Designing a nanobody against a CGNR zinc finger protein

A tryptophan in a surface loop, flanked by arginines, was the most distinctive feature of this site on a CGNR zinc finger domain-containing protein from Actinomycetota. All structures and binding effects here were computed, and would need to be confirmed by experiment.

Target sequence: MNTEATPPGAVSPEEARFNFRSGRLSLAFVATVGERWRGNHERLRTPADLARWYREAGLLDEPVAVTPAGLAEARTVREAVHRIAWSVIDGRRAAPSDEAVLNAAAEAPPLVPVLRSGARTLRPPARGGQRAALSTVARDAIELFAGAEAGRIRACASPECALLFVDTSRPGRRRWCSSDACGGRDRAAAYRRRRAARTQR

Starting nanobody sequence: QVQLQESGGGLVQPGGSLRLSCAASGSITSGGLMGWYRQAPGKQREPVAISWNAGLTDYAEPVKGRFTISRDNAQNKVYLQMNSLKPEDTAVYYCWLANYELQLSSWGQGTQVTVSS

A model of the two together, with the target as the first chain:
Amino acid sequence: MNTEATPPGAVSPEEARFNFRSGRLSLAFVATVGERWRGNHERLRTPADLARWYREAGLLDEPVAVTPAGLAEARTVREAVHRIAWSVIDGRRAAPSDEAVLNAAAEAPPLVPVLRSGARTLRPPARGGQRAALSTVARDAIELFAGAEAGRIRACASPECALLFVDTSRPGRRRWCSSDACGGRDRAAAYRRRRAARTQR
Amino acid sequence: QVQLQESGGGLVQPGGSLRLSCAASGSITSGGLMGWYRQAPGKQREPVAISWNAGLTDYAEPVKGRFTISRDNAQNKVYLQMNSLKPEDTAVYYCWLANYELQLSSWGQGTQVTVSS
Repeated sequence: MNTEATPPGAVSPEEARFNFRSGRLSLAFVATVGERWRGNHERLRTPADLARWYREAGLLDEPVAVTPAGLAEARTVREAVHRIAWSVIDGRRAAPSDEAVLNAAAEAPPLVPVLRSGARTLRPPARGGQRAALSTVARDAIELFAGAEAGRIRACASPECALLFVDTSRPGRRRWCSSDACGGRDRAAAYRRRRAARTQR
Repeated sequence: QVQLQESGGGLVQPGGSLRLSCAASGSITSGGLMGWYRQAPGKQREPVAISWNAGLTDYAEPVKGRFTISRDNAQNKVYLQMNSLKPEDTAVYYCWLANYELQLSSWGQGTQVTVSS
């Protein structure tokens, strides 16, 4: 009997949870893949996952229609951002092809900032909500890599985490990812590994 | 498979110094980091010092100003100079390496550091 098996494609709420501890929109986008030291846990599995990420990232208040092509494009941009971030950490020049991917995404008109009751919100331009959201992410990456914070990009020292983040703390603080939030990610990863090991038996 | 080997541990009096060394068996100079963790009796393994390829370093707060990490990229070695040692520095010290291109997170076997009168 296979009644105990998890349906194909089912994801626990914890495995689907997005991580916004990076301190930067574009690095939070990179964090949609977890466990990059091992396994590459993909959190953007469907167009609906990406639409949910855009909402949770504060980019759009209303659901945006994301197509399968838009998801594929977003993943391509995400991986270019990840490789460029590591080039910065490594003290190397970014690959020209990665820069070209990022720049192409940034060409689309971004989300439009709107002041509402003293708070900044974002709305899509007249057309292209998903392209505008991706362009907004790409432009954040360009400003990060070309700006003063590039030298503050760090990889989490926790063996199970691999999160890239911007250290905005005073010198000597937050150099090590040891918070309860990082511990929560470690527990989720350990849970999935135990699940996978049990199904292999 | 990358192997990591620590050396340089031992017994030292409070206020003393030790220098730890870690050698890696392969080239790991892109897409990763190397460093030191420690595990004291009854505690979880914790980060001590991390070194990136571009000479960037991070230290755990309790060791700042007393420990210095350095790296020899040509030899794939990382060092930890430990000065002004205190009894609370007593632990097994592990060399650690992580690399996303290799999808690797690997530990050395550890070297004991004991700070005691």

Numbering runs sequentially along each chain rather than following an antibody scheme, and mutations always refer to the binder. In the starting model, the binder's CDR3 lay against that tryptophan, target W37, and reached helical W86. CDR1 and CDR2 met target D90, while framework residues covered target P159 and W176.

1. The first trial combined S30G, A54G, L56R and A98G, and was expected to enhance affinity. In CDR1, S30G gave up a hydrogen bond to target R92. A54G in CDR2 kept only a light touch on target D90, and A98G in CDR3 loosened contact with target W37. Binder R56 rested against target R154 despite their like charges, where leucine had only grazed it. The pose shifted: binder W96 traded target A157 for W37 and binder E101 gained a salt bridge to target R92, while binder G31 and N53 loosened their hold on D90. The glycines may have allowed this resettling, but no mutation could be credited individually. All four were carried forward.

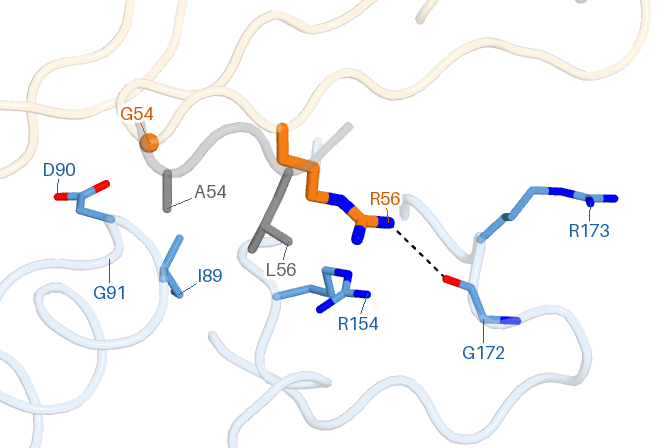
L56R and A54G near target D90 and R154, with old side chains gray, new ones orange and target residues blue. Dashes in these pictures mark polar contacts in a single prediction; only those that persist from model to model count as bonds in the text.

2. S105N weakened the modelled interaction. This CDR3 serine only brushed target W37 and R38, and asparagine added just a glancing contact with P159. The contacts did not explain the loss, and serine stayed.

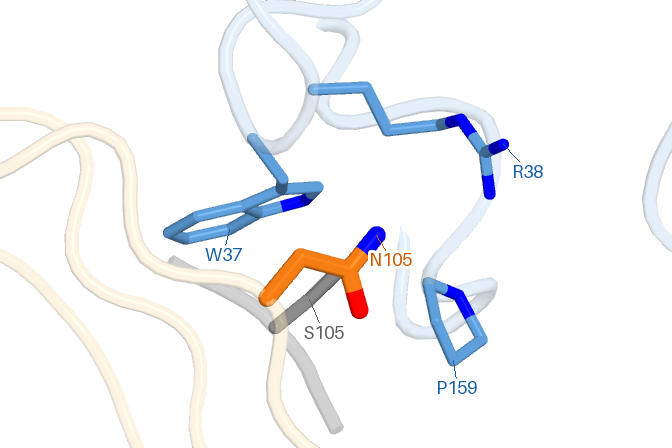
S105N beside target W37, R38 and P159.

3. Together, N53R, R56S, Y100S and Q103P were expected to reduce affinity sharply. No reliable complex emerged, so only the earlier contacts could be read. In CDR2, N53 had no stable partner and R56 leaned on target R154. In CDR3, Y100 lay against target W37 and W86 and hydrogen-bonded to R92, while Q103 skimmed the W37 loop. The damage could not be apportioned, and the set was dropped.

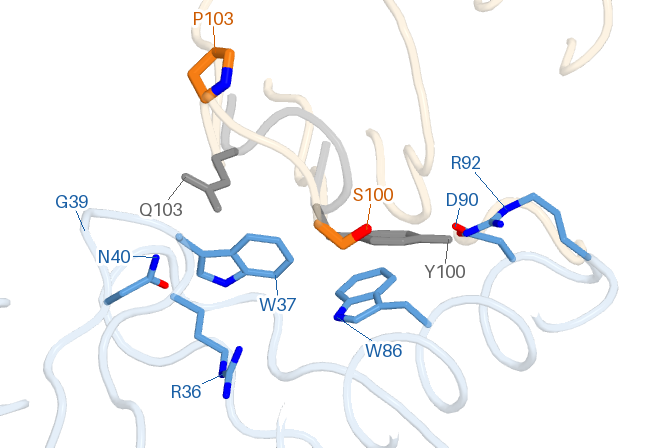
Y100S and Q103P near target W37, G39, W86 and R92.

4. With E101L, the modelled interaction became much weaker. The CDR3 glutamate had formed a salt bridge with target R92, which leucine cannot make, and the variant found no dependable binding position. That pairing may have helped steady this particular version of the loop, though this did not show that the position always needed a charge. Glutamate was retained.

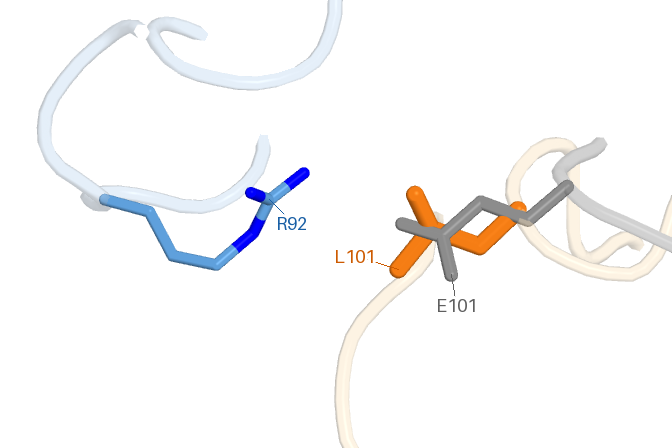
E101L beside target R92.

5. Y59D, in CDR2, was predicted to reduce affinity. The backbone hydrogen bond to target R175 survived, and binder W52 even gained contact with target I89. The contacts offered no explanation, and the mutation was discarded.

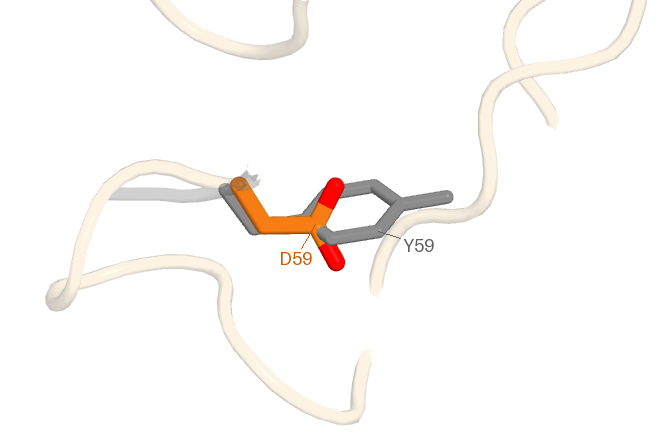
Y59D, with no target residue close enough to be drawn.

6. Pairing Y100S with Q103P made the modelled interaction far weaker and left its geometry uncertain. Serine removed the ring that had met target W37 and W86, and proline replaced a residue at the edge of the W37 loop. These CDR3 changes therefore sufficed without the CDR2 mutations of trial 3, but either could have been responsible. Neither was kept.

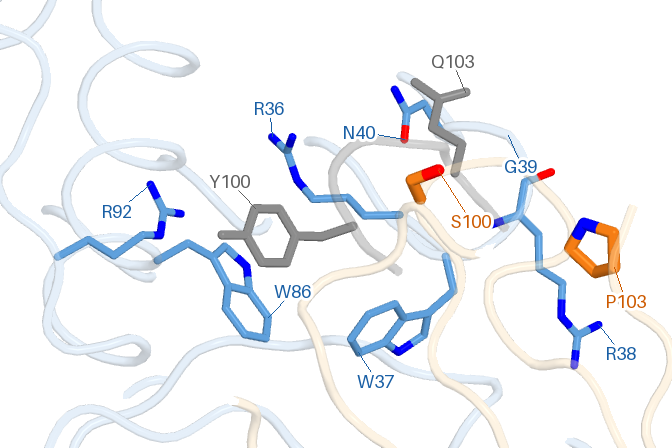
Y100S and Q103P laid onto the earlier pose, near target W37, G39, W86 and R92.

7. Q103P alone was expected to reduce affinity greatly, again with no trustworthy complex. Glutamine had made only light contact with target R36, W37, G39 and N40, so the backbone was the likelier cause: proline lacks an amide hydrogen and restricts the shapes CDR3 can take. This rejected mutation could account for trials 3 and 6, which thus said little about Y100S.

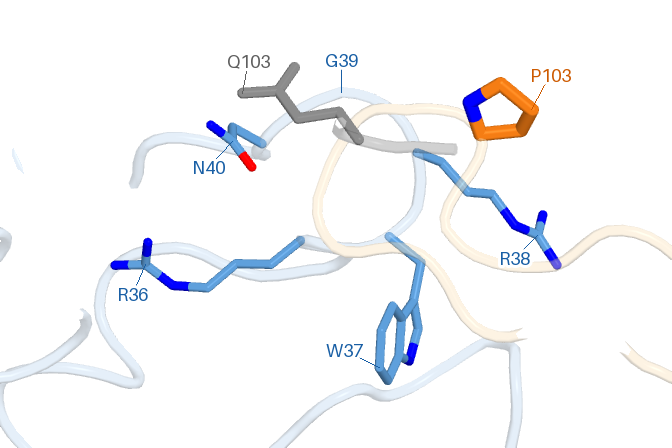
Q103P laid onto the earlier pose, beside target R36, W37, G39 and N40.

8. The modelled interaction weakened greatly with Y59L and L104F, and the binder could not be reliably placed. Binder Y59 had bonded through its backbone to target R175, and L104 in CDR3 had grazed W37. Phenylalanine may have been too bulky there, or position 59 may have needed its tyrosine, as trial 5 also suggested. Both were set aside.

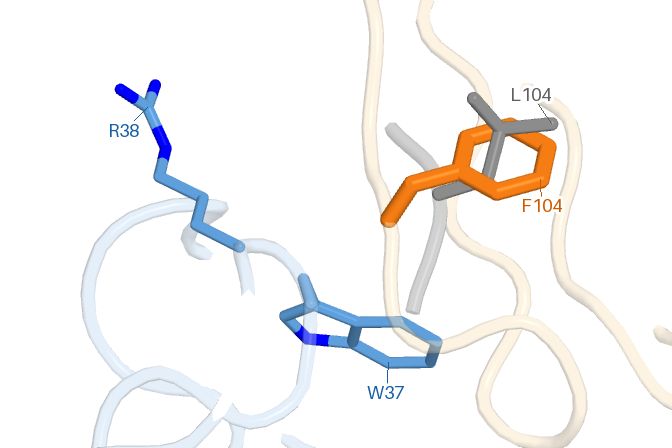
L104F beside target W37 and R38.

9. G31S, R56T, Y100L and E101A brought a large drop in predicted affinity, with no convincing docking. Binder G31 had sat lightly against target D90, R56 against R154, and Y100 against W37 and W86. Alanine also removed the E101 salt bridge to target R92. With all three CDRs altered, no single cause stood out, and the best design so far was unchanged.

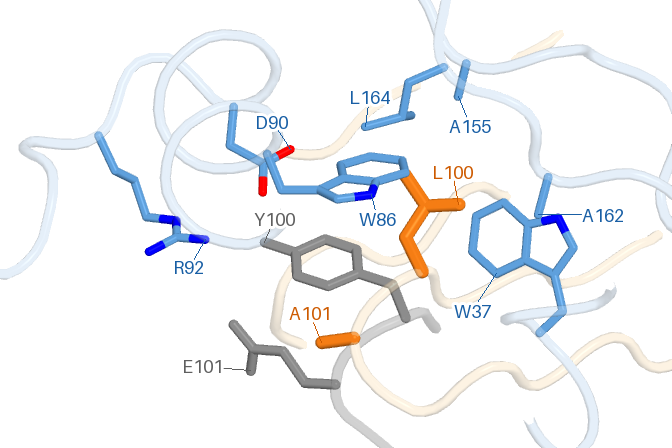
Y100L and E101A laid onto the earlier pose, near target W37, W86, D90 and R92.

10. L33I with D58G was expected to reduce affinity substantially, and gave no settled complex. L33 in CDR1 had rested on target W37, and D58 in CDR2 on R175. Isoleucine branches closer to the backbone and may have fitted poorly, while glycine removed an acidic side chain beside an arginine. The two effects were not separated, and both mutations were dropped.

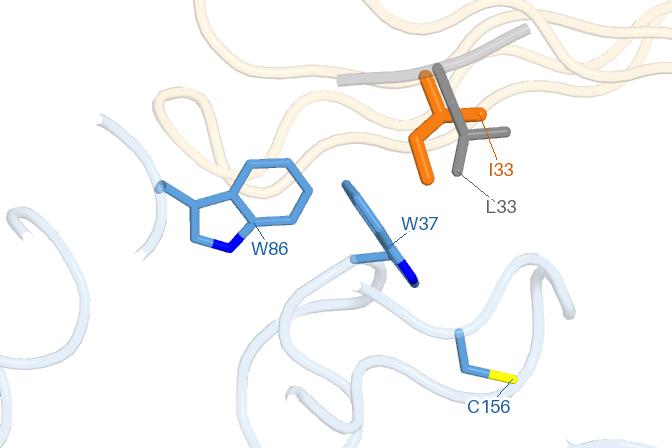
L33I near target W37, W86 and C156.

11. Introducing G98K and Y100H left the modelled interaction much weaker and the binder's placement unresolved. Both positions faced target W37, and Y100 also reached W86. A long, charged lysine in place of glycine may have crowded this aromatic patch, although histidine's share was unknown. Neither was adopted.

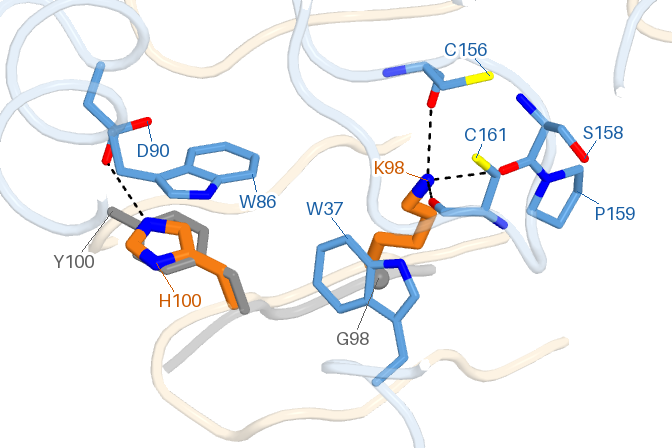
Y100H and G98K near target W37, W86, D90 and P159.

12. Predicted affinity fell steeply with W52K and G54Y in CDR2, and no credible complex formed. Binder W52 had covered target W86 and A155, a nonpolar surface that lysine would be expected to suit poorly. Tyrosine also added bulk where G54 had just reached target D90. Either could have hurt, and the pair was rejected.

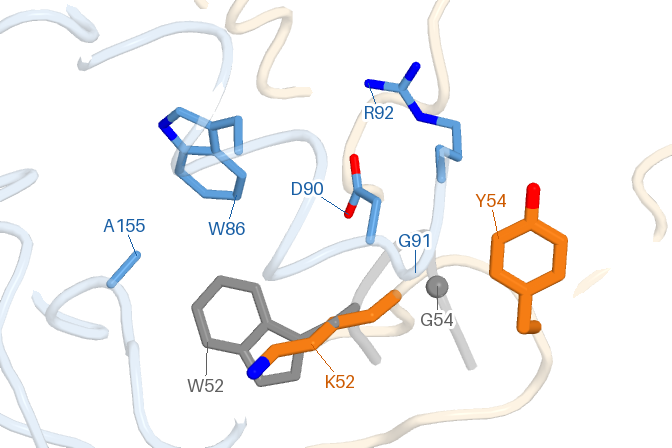
W52K and G54Y near target W86, D90 and A155.

13. Y100A, on its own, was expected to enhance affinity greatly. Alanine lost the hydrogen bond to target R92 but kept contact with W37 and W86 and added R36. Elsewhere, binder G31 regained its backbone hydrogen bond to target D90, L33 reached A157 and I50 met W176, while Y59 lost its bond to R175. The small methyl group probably let the binder seat more closely against the two tryptophans. Earlier replacements here had all come with other mutations, which may have masked any benefit. This became the best design so far.

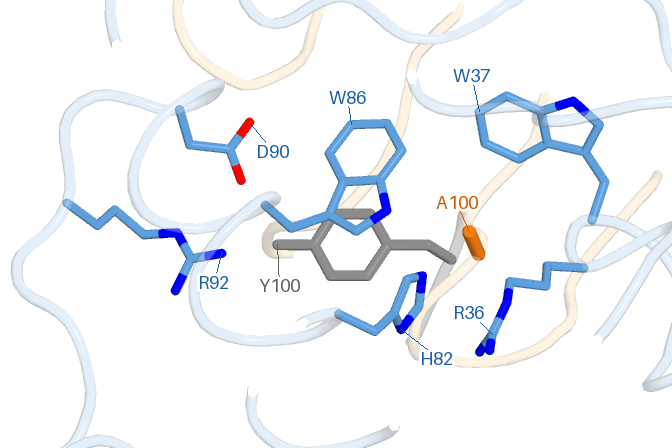
Y100A among target R36, W37, H82, W86 and R92.

14. Adding L33Y and E101I strengthened the modelled interaction. Tyrosine preserved leucine's contacts with target W37 and A157 and added a hydrogen bond to the A157 backbone. Isoleucine gave up the salt bridge to target R92, but removed a negative charge near D90 and lay against R83 and W86. The bridge was thus dispensable here, and the contrast with E101L might reflect the neighboring A100, isoleucine's shape or compensation by Y33. Both mutations were carried forward, sharing the credit.

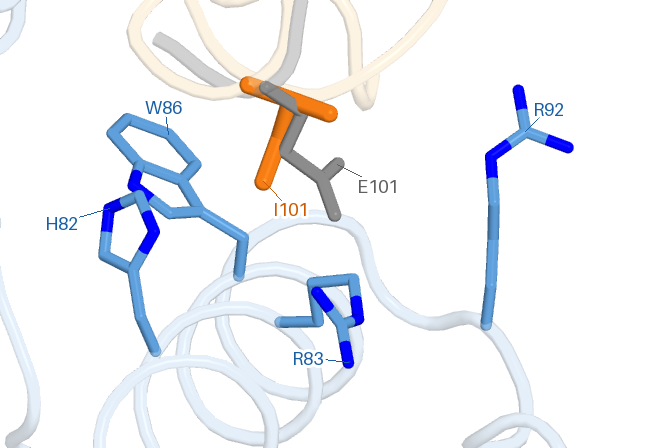
E101I near target H82, R83, W86 and R92.

15. T29S, G30F, G31S and R56Y were together expected to reduce affinity severely, and no arrangement was modelled with confidence. Binder T29 had no steady partner, but G30 skirted target D90 and G31 hydrogen-bonded to it through the backbone. Side chains on these glycines may have disturbed that close approach. R56Y also changed the contact with target R154, so the cause stayed open. None was kept.

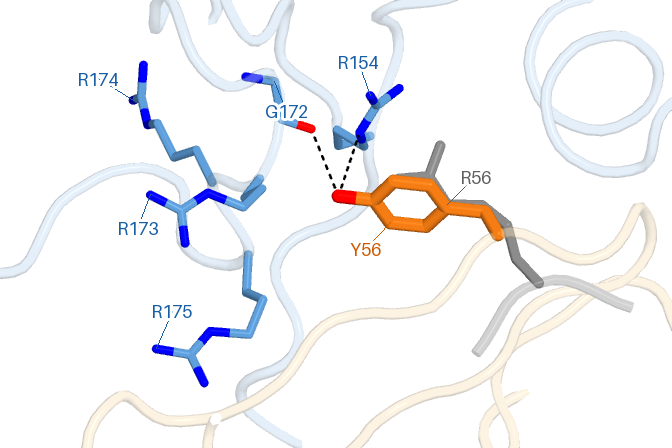
R56Y near target R154, R173 and R175.

16. The combination of R56I, A100Y, I101E and Q103P made the modelled interaction far weaker, with no reliable fit. It replaced the arginine beside target R154, reversed the two CDR3 changes facing W86, and put proline where Q103 now rested on target G39. Given trials 7 and 13, the proline and the restored tyrosine were the likeliest causes. The variant was discarded.

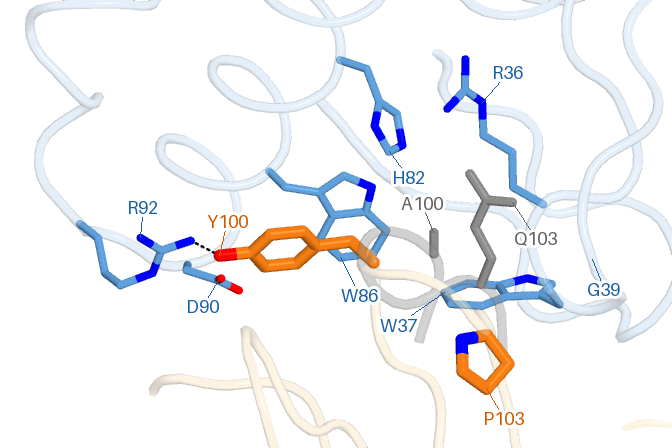
A100Y and Q103P near target R36, W37, G39 and W86.

17. G32P, I50L, W52L and W96F caused a large loss of predicted affinity and left the complex ill defined. Binder W52 had spanned target W86, A155 and A157, and W96 had bridged W37 and P159, so smaller side chains probably covered less of this surface. Proline could also have distorted CDR1 where G32 brushed target W37 and W86, whereas I50 had only grazed A157. No mutation was isolated, and all were dropped.

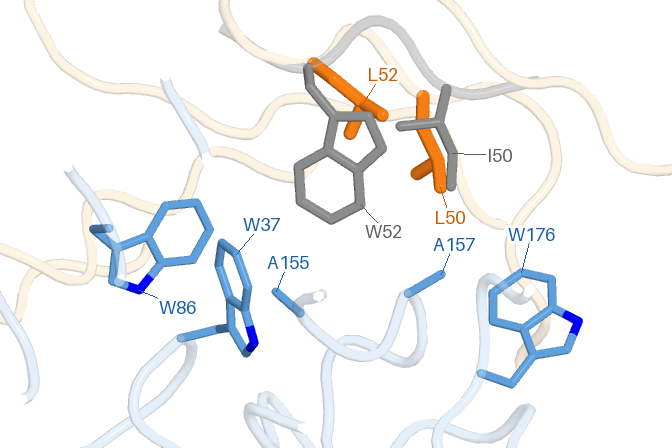
W52L and I50L near target W86, A155, A157 and W176.

The best design overall came from trial 14 and carried S30G, L33Y, A54G, L56R, A98G, Y100A and E101I. Its interface was modelled with confidence, and its predicted affinity was far better than that of the starting design.

Final nanobody sequence: QVQLQESGGGLVQPGGSLRLSCAASGSITGGGYMGWYRQAPGKQREPVAISWNGGRTDYAEPVKGRFTISRDNAQNKVYLQMNSLKPEDTAVYYCWLGNAILQLSSWGQGTQVTVSS

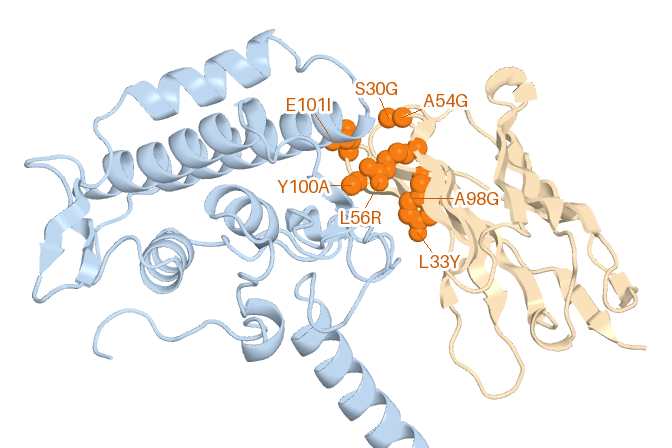
The final complex, with the target pale blue, the binder pale orange and side chains that differ from the start shown as orange spheres.

The predictions favored a close, largely nonpolar fit around target W37 and W86. The clearest preference was for a small alanine at binder position 100, with isoleucine at 101 and tyrosine at 33 favored as a pair. Binder W52 and W96 supplied broad aromatic surfaces, and framework Y37, P47 and W107 covered target P159 and W176, although none was tested alone. Hydrogen bonds ran from binder Y33 and Y37 to the target A157 backbone, from the G31 backbone to target D90, and from the L104 backbone to that of target W37. The models argued against proline at 103, aspartate at 59, asparagine at 105 and, at least beside Y100, leucine at 101. More tentatively, they favored keeping both binder tryptophans and avoiding added bulk at glycines 30 to 32, 54 and 98.